Nanobody Binding to a DUF4296 Domain-Containing Protein from Bacteroidales

Target sequence: MICGALAGECVIAKITVPGIDPEKLNEIIYELAELQYNALSRVNFDFPQSPKAFASAAEYNKARSAYFKAAYRKLKGEFNAHVEAIVKKMNEALPQAQKDANKAALKA

Starting nanobody: QVQLVESGGGLVQAGDSLRLSCAASGRTDRYNAMGWFRQALGKEREFVAVIGAFIDYTYYTDSVKGRFTISRDNAKNTVYLQMNSLKPEDTAVYYCARLKDPNFNGLFSEEGYAYWGQGTQVTVSS

Co-folded model of the target and the binder:
């Protein structure tokens, strides 16, 4: 979802921003595809302990729930951090003239 | 669940400037590009300008290049259209909208956009 939207904006920027480096944006599009692929792969995992390792079903369910809650929180945090880094790269790829115009337009 | 409200329109004279605002409220998706369109009496709504959601690309219809400038303040969830050197032919109702999906062909047509505001009237007298 978000990776596709970011890639679409890279394509639009290649067309619409004079002087932009298309190879820089192509590298970012590749990085977005990698990020999406890795994120999808990392959500396919199991709880590594069996119910027999616990004194009761209640203890097993509590441990399993805590494990997945923590794992998904970490995965989401890492994904979001990577997205933010890519957005920074995308805006750093803008030619200085475009960056200056955008800043001036906001202040006007 | 997204609402866009335009403001800043009015009656001005040729050569004057106006600054339009498009404030977003509700559950906004900050990941969508924002565009301005305008509709003169008896005409179809036409593309004016767009600003990107993530990359700050901008694009303008030819008739406003050099006179109009679009900008975005993410802290205020607001997009602006600075209109300088206004002409009588700029007279129209101005609308803001969100781009549905970021693709180049969708930038210039109404069908590429959603969550249209109610519009703000700009009238430029000679």
């Amino acid at each position: 979802m978000i990776c596709g939207a970011l890639a679409g904006e890279c394509v639009i920027a290649k067309i619409t921003v004079p002087g932009i480096d298309p190879e820089k944006l192509n590298e970012i599009i590749y990085e977005l595809a990698e990020l999406q692929y890795n994120a999808l792969s990392r959500v396919n995992f199991d709880f590594p302990q069996s119910p027999k390792a616990f004194a009761s079903a209640a203890e097993y369910n509590k441990a399993r729930s805590a494990y997945f809650k923590a794992a998904y929180r970490k995965l989401k945090g890492e994904f979001n951090a990577h997205v933010e880094a890519i957005v920074k790269k995308m805006n750093e790829a803008l030619p200085q003239a475009q960056k200056d115009a955008n800043k001036a337009a906001l202040k006007a | 669940q997204v609402q866009l409200v335009e403001s800043g329109g009015g009656l001005v004279q040729a050569g004057d400037s106006l600054r339009l605002s498009c404030a977003a409220s509700g559950r906004t998706d900050r990941y969508n590009a924002m565009g301005w369109f305008r509709q003169a009496l008896g005409k179809e709504r036409e593309f004016v300008a767009v600003i990107g959601a993530f990359i700050d690309y901008t694009y303008y219809t030819d008739s406003v290049k050099g006179r109009f400038t679009i900008s975005r303040d993410n802290a205020k969830n607001t997009v602006y259209l600075q209109m300088n050197s206004l002409k009588p032919e700029d007279t129209a109702v101005y609308y803001c909208a969100r781009l549905k999906d970021p693709n180049f062909n969708g930038l210039f047509s109404e069908e590429g956009y959603a969550y249209w505001g109610q519009g703000t009237q700009v009238t430029v007298s000679s």

The site is mostly helical and spans target residues M1 to V17 and V87 to A108. Numbering runs sequentially along each chain. All structures and outcomes here are predictions, with no measurements behind them. Each round makes replacements in the nanobody and compares the result with the parent sequence, the best design so far.

Round 1. The replacements are Y to F at position 31, F to I at 54 and D to R at 56. The mutant looks like a step backward in predicted binding. In CDR1, F31 adds target L6 and V83 to its contact with I2. In CDR2, however, I54 trades packing against target I2, L6 and E9 for V87 and M90. Both I54 and R56 lose backbone hydrogen bonds to target N91, which may outweigh the new packing.

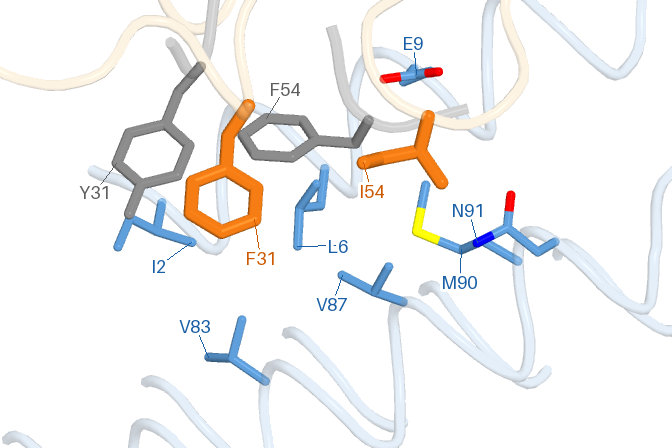
F to I at 54 and Y to F at 31 near target I2, L6, E9 and V87, with old side chains gray, new ones orange and target residues blue. Here and below, any dashes link polar atoms that lie close in one sampled model; the discussion ignores those that don't recur across predictions.

Round 2. Y goes to D at position 31, A to V at 53 and F to G at 104. The predicted effect is reduced binding. Binder V53 keeps its backbone bond to target E9, but D31 lets go of I2. In CDR3, glycine only grazes target I12, where F104 lay against I15 and T16. Losing that nonpolar cover is a plausible cost.

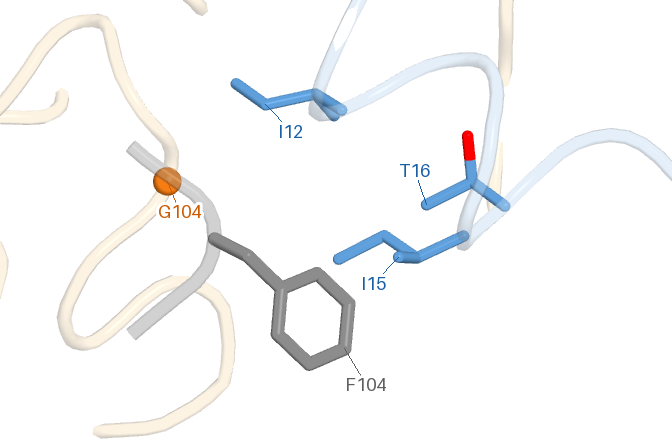
F to G at 104, with target I12, I15 and T16.

Round 3. Changing A to D at position 53, T to A at 58 and K to G at 100 gives a large predicted regression. No reliable pose emerges, so we can reason only from the parent. Its residue 53 bonds through the backbone to target E9, which could repel an aspartate. Alanine also lacks the hydroxyl that T58 offers target Q98.

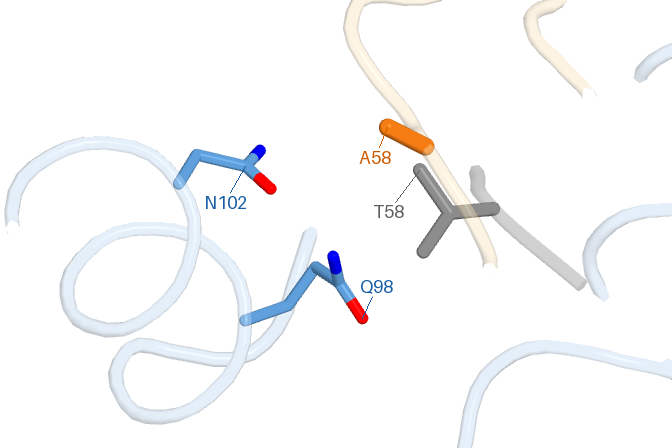
T to A at 58, with target Q98 and N102.

Round 4. With Y to W at position 31, G to L at 52 and L to I at 107, the mutant looks like a long step backward in modelled binding. Its placement is uncertain. The parent's G52 skims target E9, so leucine may not fit there. Isoleucine branches closer to the backbone and could disturb the contact of binder L107 with target I12.

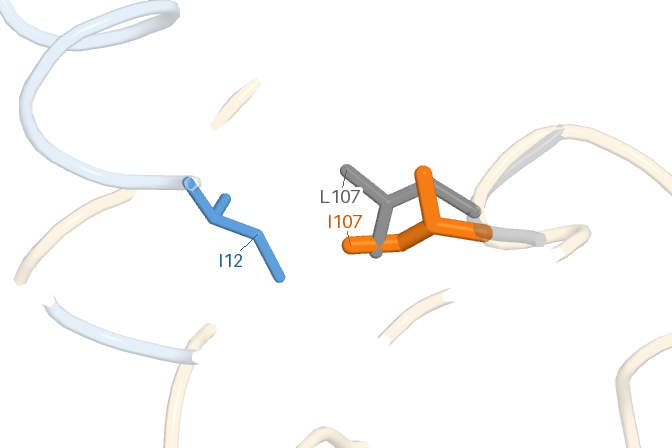
L to I at 107, overlaid on the parent's pose, with target I12.

Round 5. Y goes to G at position 31, D to T at 56 and D to P at 101. The predicted effect is an improvement, and this becomes the parent sequence. Binder T56 keeps the backbone bonds to target N91 and N102, adds a side-chain bond to N91 and packs against N102. A small, neutral hydroxyl side chain plausibly suits these amides. Neither G31 nor P101 holds a steady contact, while binder R30 gains a salt bridge to target E84. The credit cannot be divided among the replacements.

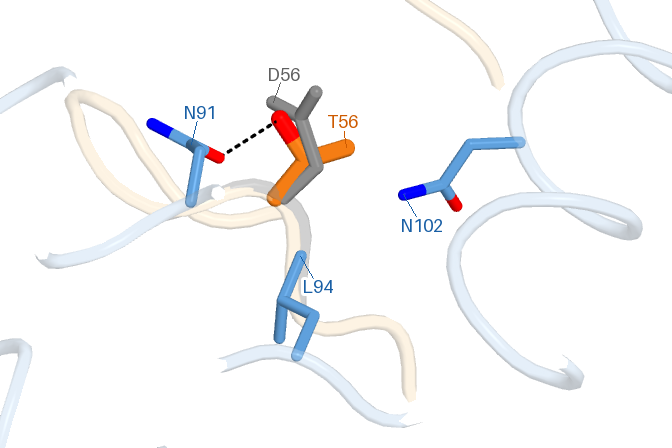
D to T at 56, with target N91, L94 and N102.

Round 6. Changing T to K at position 56, Y to S at 59 and F to I at 104 gives a steep predicted regression. Binder K56 still bonds through its backbone but loses threonine's side-chain contacts. S59 gives up target T16, while I104 retains I12 and I15. Binder Y57 also loses its hydrogen bond to target E9, as in rounds 1 and 2, suggesting that this bond matters.

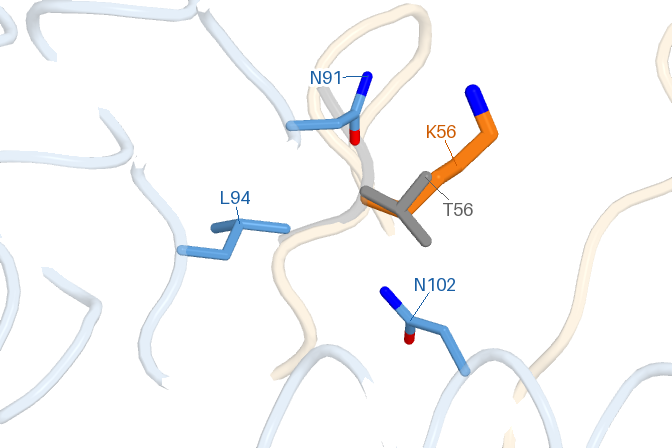
T to K at 56, with target N91, L94 and N102.

Round 7. With T to N at position 56, Y to N at 59 and F to L at 104, the mutant looks much weaker in prediction. No trustworthy complex is found. Removing both rings may uncover target I12, I15 and T16, and asparagine may not reproduce threonine's fit against N102.

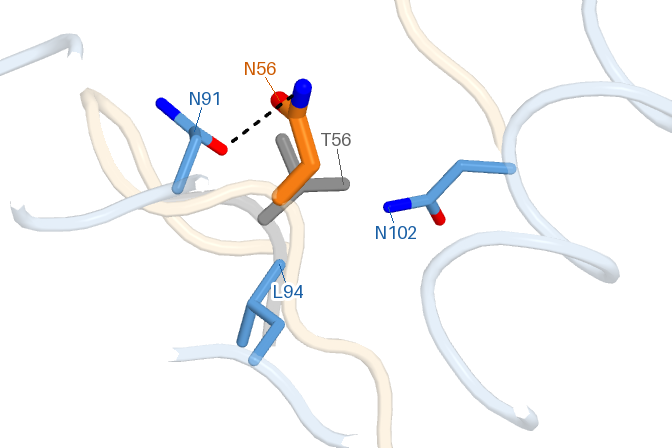
T to N at 56, with target N91, L94 and N102.

Round 8. A goes to D at position 53, I to L at 55 and Y to F at 57. The computed effect on binding is a large reduction, with no dependable pose. The parent's I55 nestles among target A13, M90 and L94, where shape may matter as much as hydrophobicity. F57 lacks the hydroxyl for bonding to target E9, and D53 again brings negative charge near it.

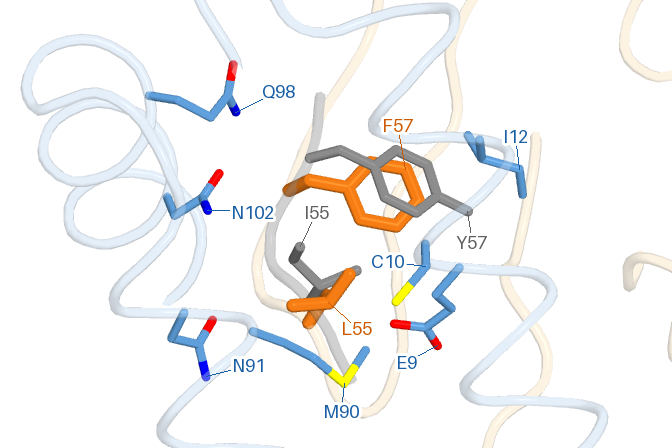
I to L at 55 and Y to F at 57, with target E9, I12, M90 and N91.

Round 9. Changing T to I at position 58, F to M at 104 and L to A at 107 gives a major predicted regression. The binding mode is unresolved. Isoleucine cannot make threonine's side-chain bond to target Q98, and the two CDR3 replacements probably thin the packing around target I12.

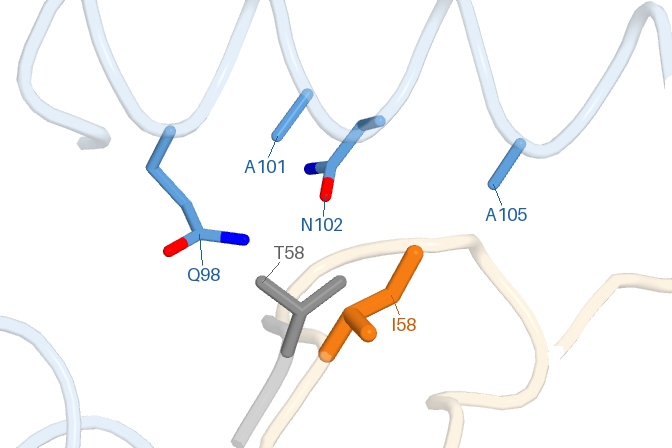
T to I at 58, with target Q98, A101 and N102.

Round 10. With T to D at position 56, K to G at 100 and A to D at 114, the mutant looks far poorer in modelled binding. It has no convincing pose, although the starting design had one with D56. Binder K100 and A114 make no steady target contact, so contacts do not explain the size of the drop. The CDR3 loop's shape may be affected.

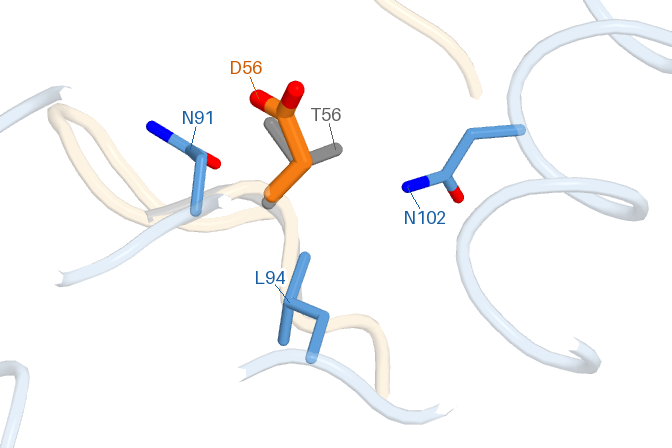
T to D at 56, with target N91, L94 and N102.

Round 11. G goes to S at position 52, Y to F at 57 and L to Y at 107. The predicted effect is a severe reduction, and the docking is uncertain. Phenylalanine again removes the hydroxyl that bonds to target E9. Serine and tyrosine add bulk beside target E9 and I12 respectively, and either could crowd the interface.

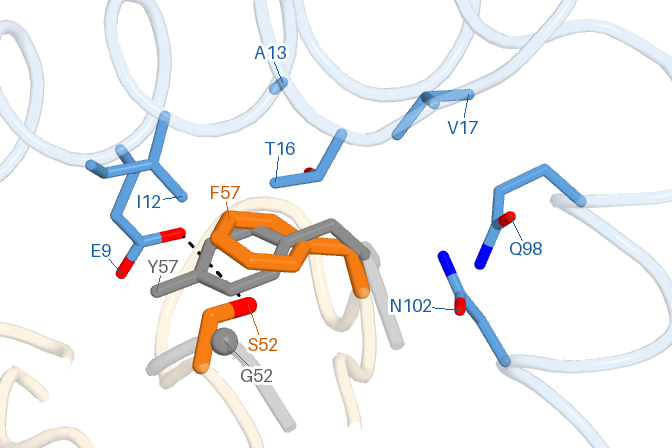
Y to F at 57 and G to S at 52, with target E9, I12 and A13.

Round 12. Changing A to R at position 53, I to Y at 55 and F to E at 104 gives a large computed regression, without a credible pose. Arginine might complement target E9 in charge, but both it and Y55 demand more room. Binder E104 would put a charge against the nonpolar target residues I12 and I15.

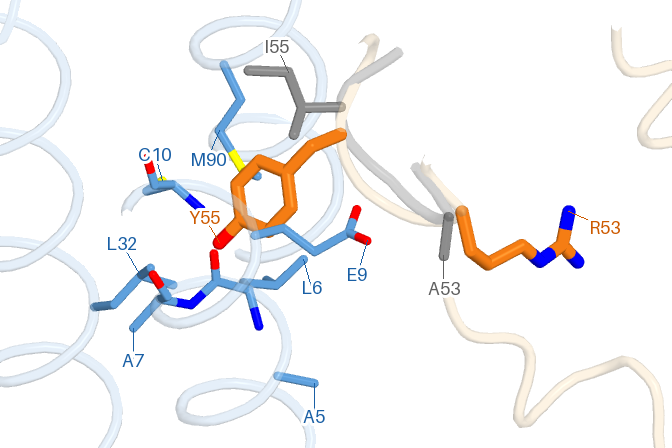
I to Y at 55 and A to R at 53, overlaid on the parent's pose, with target L6, E9, C10 and M90.

Round 13. With G to L at position 52, A to D at 53 and T to G at 56, the mutant looks like a big step backward in predicted binding. It cannot be placed reliably. Bulk and negative charge arrive together beside target E9, while glycine may loosen the backbone that bonds to target N91 and N102.

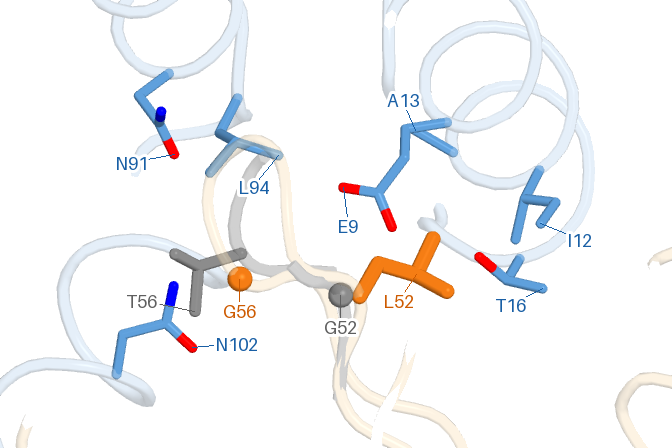
T to G at 56 and G to L at 52, overlaid on the parent's pose, with target E9, N91 and N102.

Round 14. I goes to Y at position 55, Y to L at 57 and T to E at 58. The expected effect on binding is a sharp reduction, and the pose is undetermined. Tyrosine may overfill the space beside target M90 and L94. Leucine cannot replace the side-chain bond to target E9, and glutamate may be too long to pair with Q98.

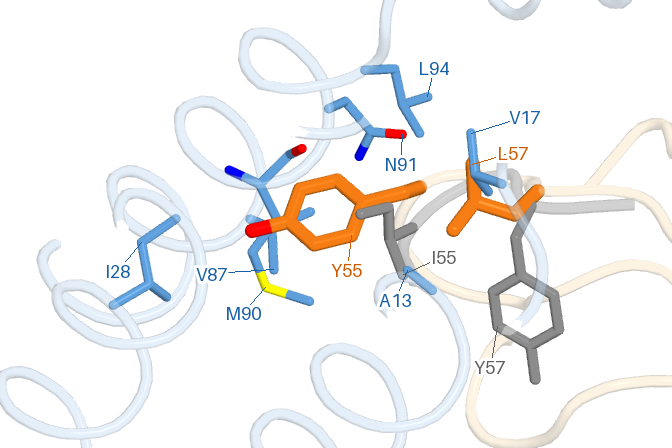
I to Y at 55 and Y to L at 57, overlaid on the parent's pose, with target A13, M90 and L94.

Round 15. Changing R to Y at position 30, F to Y at 54 and L to F at 99 gives a predicted improvement, and this becomes the parent sequence. Binder Y30 exchanges the salt bridge to target E84 for packing against M1, I2 and A5. Y54 keeps the contacts of phenylalanine, and F99 reaches target I12, which leucine did not steadily touch. Wider aromatic coverage of this helix is a likely reason, though no replacement is tested alone.

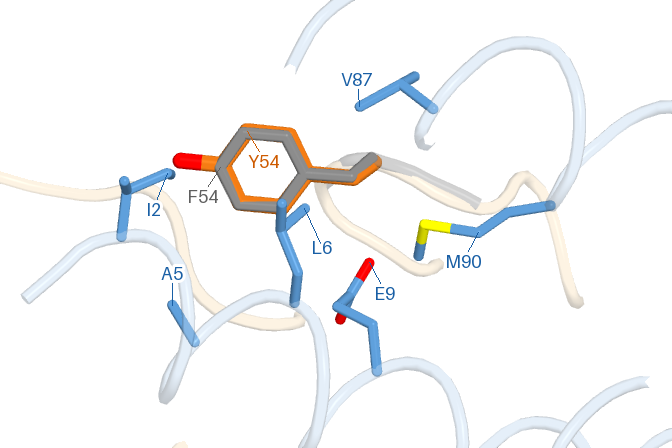
F to Y at 54, with target I2, L6, E9 and V87.

Round 16. With Y to R at position 30, T to D at 56 and E to T at 110, the mutant looks like a step backward in computed binding. Binder R30 abandons target M1, I2 and A5 without recovering its salt bridge. D56 keeps the backbone bonds but loses packing against target N102. Position 110 has no steady contact before or after, so the lost packing is the likelier cause.

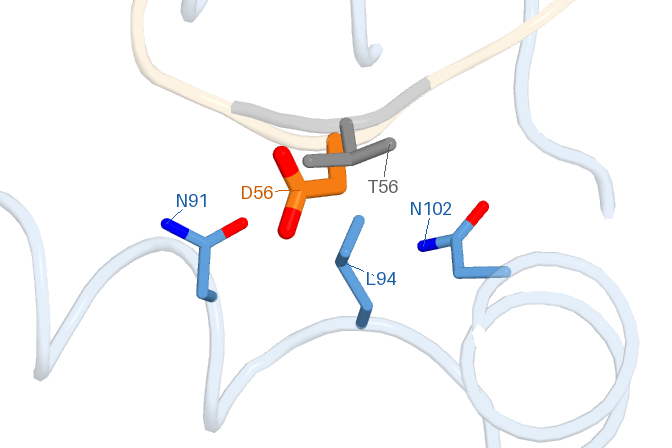
T to D at 56, with target N91, L94 and N102.

The best design is that of round 15, carrying Y30, G31, Y54, T56, F99 and P101. It is predicted to bind far better than the start, with moderate confidence in the modelled interface.

Final nanobody: QVQLVESGGGLVQAGDSLRLSCAASGRTDYGNAMGWFRQALGKEREFVAVIGAYITYTYYTDSVKGRFTISRDNAKNTVYLQMNSLKPEDTAVYYCARFKPPNFNGLFSEEGYAYWGQGTQVTVSS

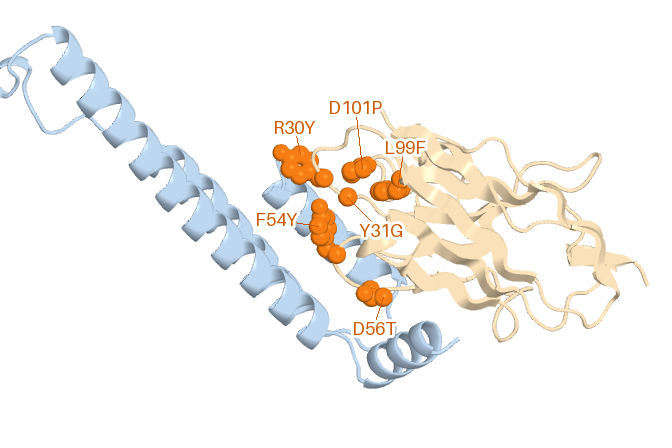
The final complex, with the target pale blue, the nanobody pale orange and side chains that differ from the start as orange spheres.

What does this target want? Since the replacements came in groups, each preference is an inference. The predictions favor a CDR2 whose backbone bonds to target E9 from positions 53 to 55, and to N91, Q98 and N102 from position 56. They favor small residues at 52 and 53, an aromatic ring at 54, and isoleucine at 55 against target A13, M90 and L94. Threonine suits 56 and 58 beside the target's amides, and tyrosine at 57 supplies a hydroxyl for E9.

Around this core, the predictions favor covering the target's first helix with binder Y30 at M1, I2 and A5, Y59 at T16, and F99, F104 and L107 at I12. They disfavor designs that add bulk at 52 or 55, put charge at 53 or 56, remove the hydroxyl at 57 or 58, or strip nonpolar surface from CDR3.